# Redesigning a minibinder against a DUF6924 protein

The starting design was a 91-residue minibinder that rested a helix and several strands against a DUF6924 domain-containing protein from Promicromonosporaceae.

Target: MAAVSNCAARIDPPVDELDLSGVLLRTDYTDDDRFTKVLADSRRPAGAHGVYGAKLLVVEDPCLARITPEQIIELVDVEDFAFVADARSMVDSTLLVVDLFEDSDTYLTAFRVIPEAVFVVEANLVLANLDFADLLDVAGSDGVFRETFGL

Starting design: MNKEVKKILRKLRKELDEKIEEKGLSVEKAFDPETGLQIAKSKKSDKSIGVARHKKDDKLLLLRINGELKEVTVEEAWEALEEFVEEVENE

The binder's strands met target residues 120 to 130 through backbone hydrogen bonds and nonpolar contacts, while its first helix offered positive charges to target D80, D103 and D131. All structures and binding outcomes here were computed, not measured. Each design was built on and compared with the best so far, called the reference. Residues belong to the binder unless labelled as the target's.

## 1. Positions 13 and 31

With R to M at position 13 and F to S at position 31, the binder was predicted to associate less readily than the reference. M13 lost arginine's salt bridge to target D131 and its hydrogen bonds to the target backbone. S31 found new backbone bonds but left target V120. Either change could have been responsible.

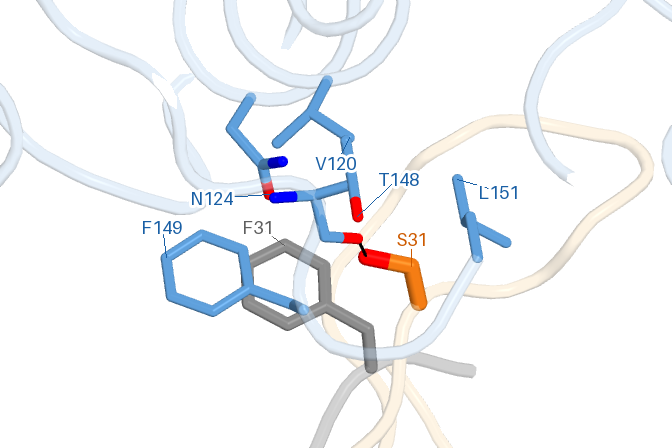
F to S at position 31 near target V120, T148 and F149, with the old side chain gray, the new one orange and target residues blue. The close-ups each come from a single predicted structure, whose polar contacts are dashed; the discussion ignores those that don't recur across predictions.

## 2. Positions 1 and 53

M to R at position 1 with R to H at position 53 was a large predicted loss for binding. M1 had bonded through its backbone to target E79, and R53 had engaged target V126, L127 and A128. The variant could not be placed reliably, leaving its contacts unknown.

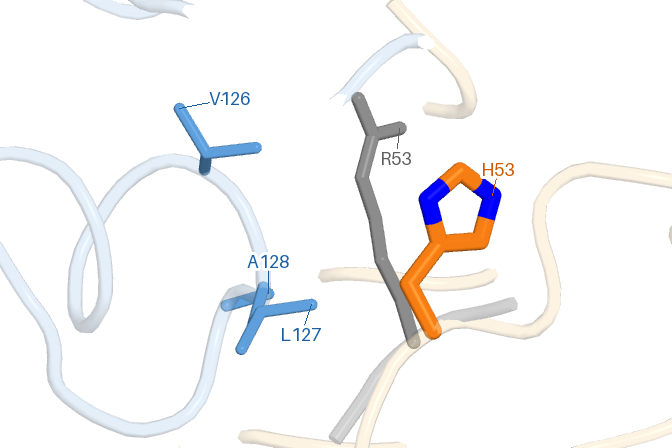
R to H at position 53, beside target V126, L127 and A128.

## 3. Positions 6 and 33

Changing K to Q at position 6 and P to I at position 33 gave a much weaker predicted binder. Neutral Q6 traded a salt bridge with target D80 for a hydrogen bond to target D131. I33 settled against target V51 and Y52, apparently without compensating.

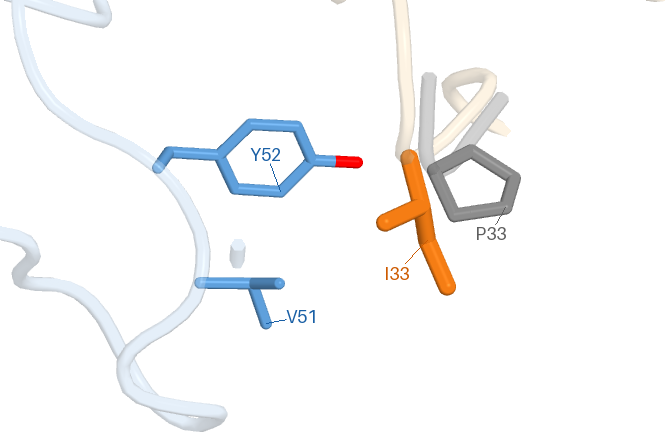
P to I at position 33, near target V51 and Y52, with the old binder overlaid on the new pose.

## 4. Positions 10 and 56

The design carrying R to K at position 10 and K to R at position 56 was expected to associate less readily. K10 kept the salt bridge to target D131, and R56 reached the backbone of target E17. However, R13 lost its own bridge to target D131, a possible indirect cost.

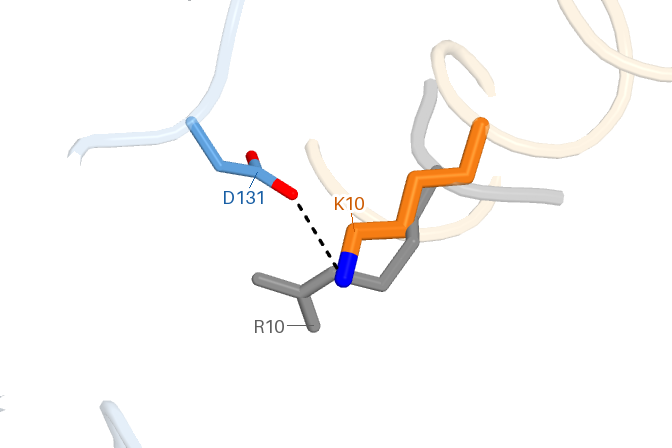
R to K at position 10, beside target D131.

## 5. Positions 31 and 53

F to W at position 31 with R to L at position 53 was a predicted gain for binding. The larger ring kept target V120 and F149 and added target L130, plausibly filling that nonpolar patch better. L53 held its backbone bond to target L127 but lost the hydrogen bond to target V126. This design became the reference.

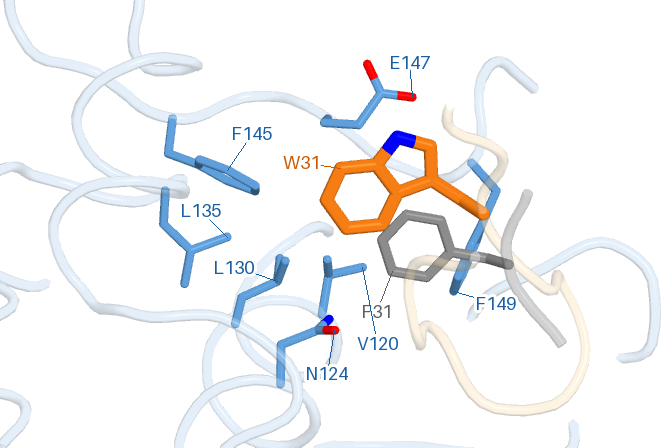
F to W at position 31, among target V120, L130 and F149.

## 6. Positions 10 and 38

Swapping R to K at position 10 and Q to G at position 38 left a far weaker predicted binder, with no dependable placement. Q38 had touched target L130 and bonded through its backbone to target N124 and N129. Flexible glycine may have loosened that strand, though its effect was not isolated.

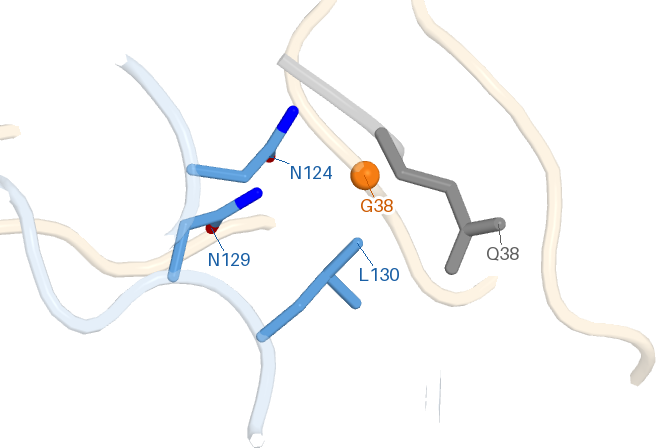
Q to G at position 38, near target N124, N129 and L130.

## 7. Positions 31 and 35

With W to K at position 31 and T to I at position 35, the binder was predicted to associate far less readily. No trustworthy arrangement emerged. T35 had only grazed the target, so the likelier cause was a charge replacing the ring on a nonpolar patch.

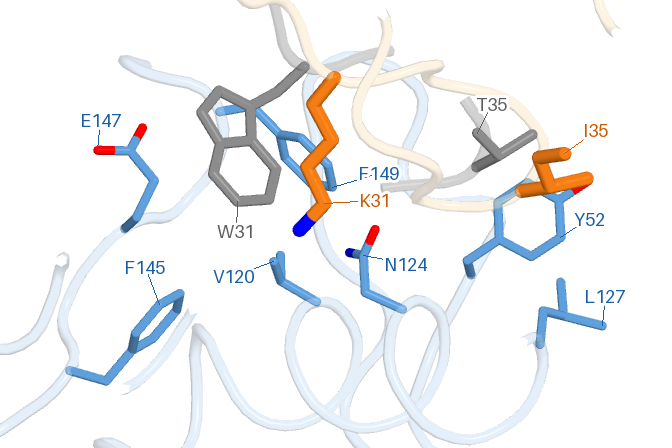
W to K at position 31 and T to I at position 35, overlaid on the earlier pose near target Y52, V120 and F149.

## 8. Positions 13 and 52

R to Y at position 13 with A to W at position 52 was a large computed loss for binding, and the pose was uncertain. Tyrosine lacks the charge that paired with target D131, while tryptophan may have crowded target L127 and N129, where alanine had fitted.

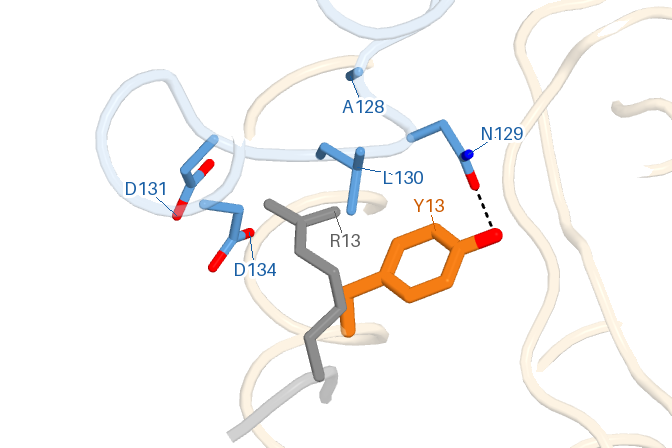
R to Y at position 13, near target A128, N129 and D131.

## 9. Position 53

Changing L to R at position 53 produced a stronger predicted binder. The restored arginine regained the backbone of target V126 and formed a salt bridge and hydrogen bond with target D19, polar contacts that a leucine side chain cannot make. This design became the reference. It differed from the start only by W31, which isolated tryptophan as a predicted improvement.

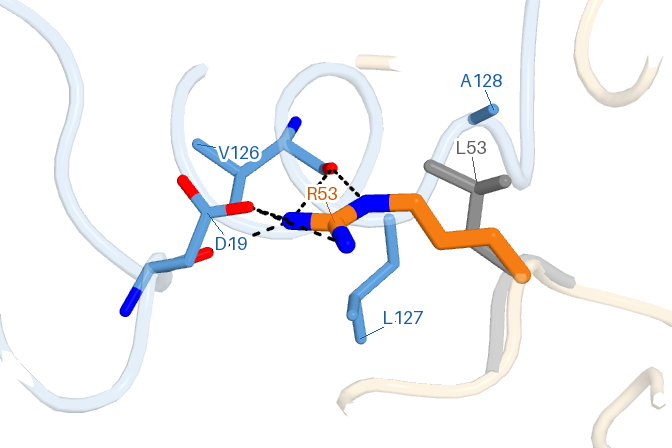
L to R at position 53, beside target D19, V126 and L127.

## 10. Positions 6 and 38

The design with K to H at position 6 and Q to F at position 38 was expected to associate much less readily. H6 reduced the salt bridge with target D80 to a hydrogen bond. F38 still touched target L130 but lost the backbone bonds to target N124 and N129. Both losses may have mattered.

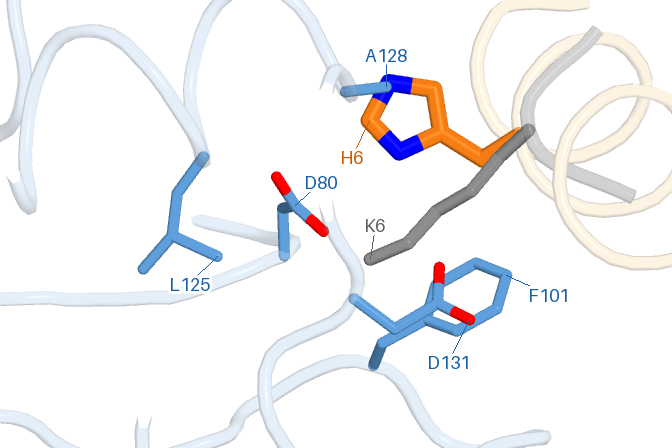
K to H at position 6, near target D80 and F101.

## 11. Positions 14 and 31

K to Y at position 14 with W to F at position 31 was a large predicted setback for binding. Y14 merely brushed target D131, where lysine had made no lasting contact, and F31 met the same target residues as W31. The smaller ring probably contributed, but these contacts did not explain the size of the drop.

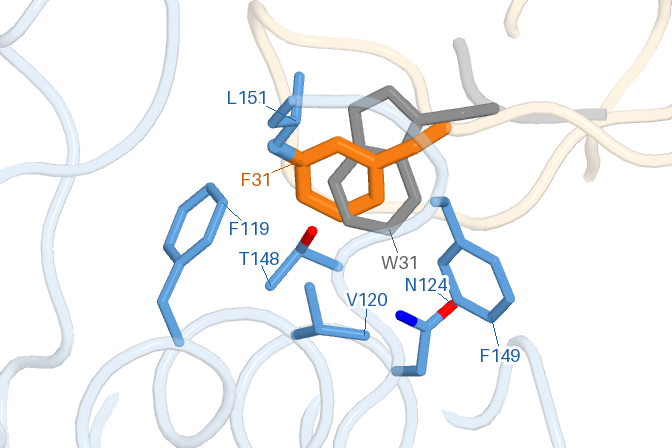
W to F at position 31, among target V120, F149 and L151.

## 12. Position 13

Swapping R to V at position 13 made the predicted binding far weaker, with no reliable pose. Arginine had bonded to the backbone of target A128 and N129 and paired with target D131. Short, nonpolar valine could replace none of this, suggesting that R13 was an anchor.

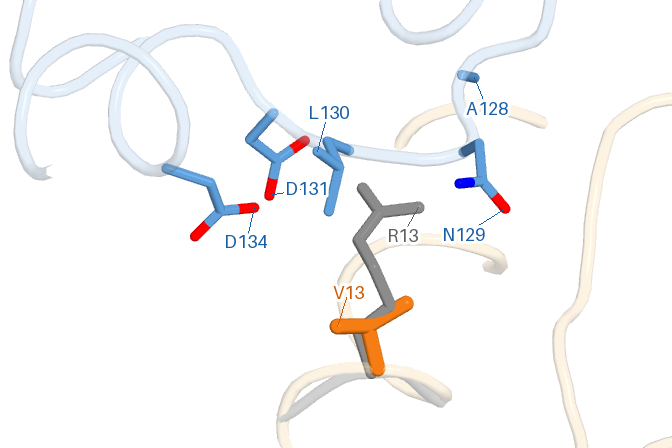
R to V at position 13, overlaid on the earlier pose near target A128, N129 and D131.

## 13. Positions 6 and 53

With K to R at position 6 and R to K at position 53, the binder was modelled as associating less readily. R6 retained the bridge to target D80, but K53 lost the bonds to target D19 and V126. Positive charge alone seemed insufficient at position 53, although K7 also lost a bridge to target D103.

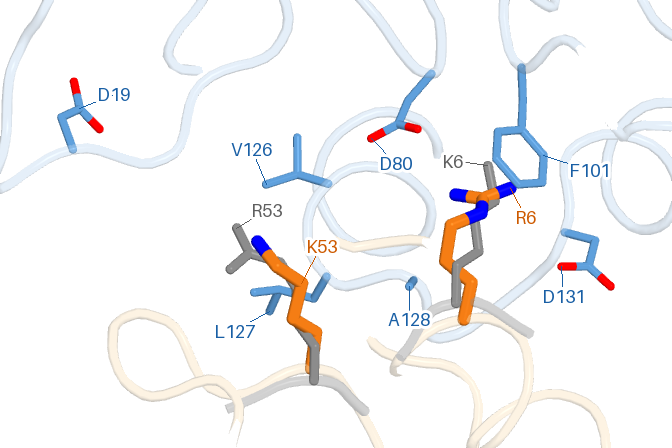
R to K at position 53 and K to R at position 6, with target D19, D80, F101 and V126.

## 14. Position 9

L to I at position 9 was a predicted loss for binding. Both side chains rested on target A128, but R13 lost its hydrogen bond to that residue. Isoleucine branches closer to the backbone and may have nudged the helix.

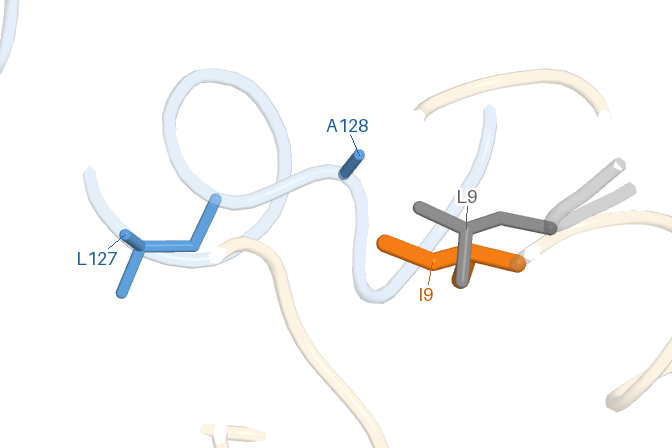
L to I at position 9, beside target L127 and A128.

## 15. Positions 31 and 52

Changing W to A at position 31 and A to D at position 52 yielded a much weaker predicted binder whose placement was unresolved. The ring covering target V120 and F149 was gone, and a charge replaced the methyl group that had faced target L127. Either could have disrupted the interface.

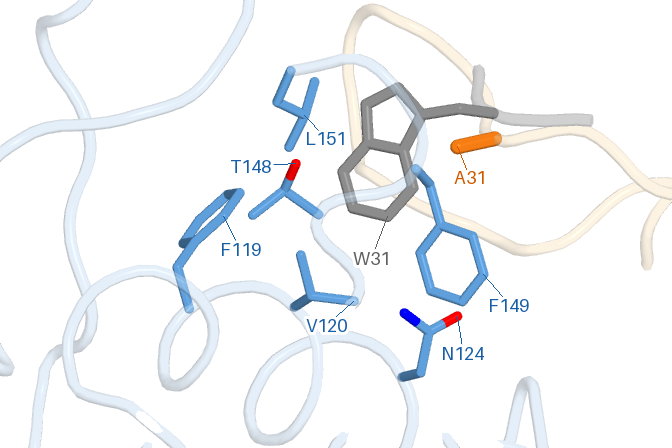
W to A at position 31, overlaid on the earlier pose near target V120, F149 and L151.

## 16. Positions 10 and 55

The design carrying R to M at position 10 and K to P at position 55 was predicted to associate more readily. M10 stayed against target D131 and added target F101, an aromatic partner well suited to methionine. P55 touched target L20 as lysine had, and may have stiffened the loop, where K56 now met target L18. Both changes were kept, their separate contributions unknown.

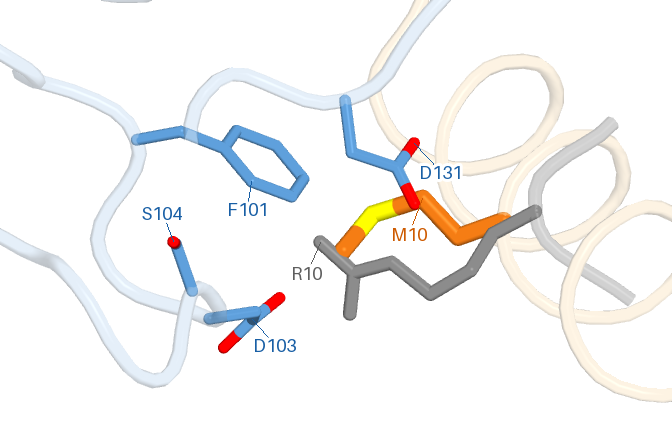
R to M at position 10, near target F101 and D131.

## The final design and what the target wants

Design 16 was the best overall: MNKEVKKILMKLRKELDEKIEEKGLSVEKAWDPETGLQIAKSKKSDKSIGVARHPKDDKLLLLRINGELKEVTVEEAWEALEEFVEEVENE

It carried R to M at position 10, F to W at position 31 and K to P at position 55. Its interface was confidently modelled, and its predicted binding was far better than the start's.

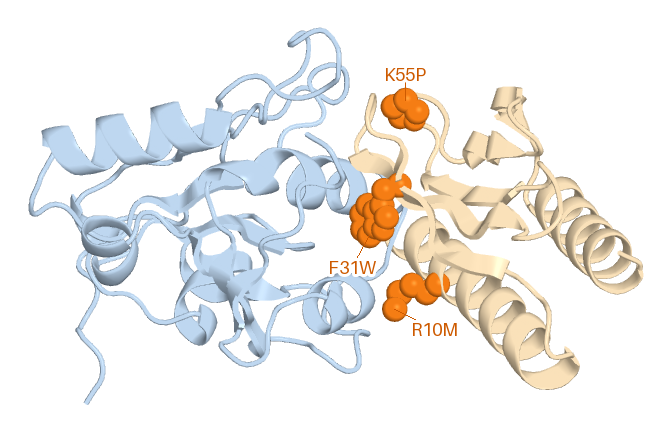
The whole final complex, with the target pale blue, the binder pale orange and side chains that differ from the start as orange spheres.

The predictions favored a large aromatic at position 31, preferably tryptophan, against target V120, L130 and F149. They favored arginine at positions 13 and 53, where it could hydrogen-bond to the target backbone, and leucine over isoleucine at position 9. Methionine at 10 and proline at 55 were favored as a pair.

Paired changes suggested, less firmly, keeping lysine at 6 for target D80, a small nonpolar residue at 52, and glutamine at 38 with its backbone bonds to target N124 and N129. The predictions argued against uncharged replacements at 13, small or charged residues at 31, glycine or phenylalanine at 38, and bulk or charge at 52.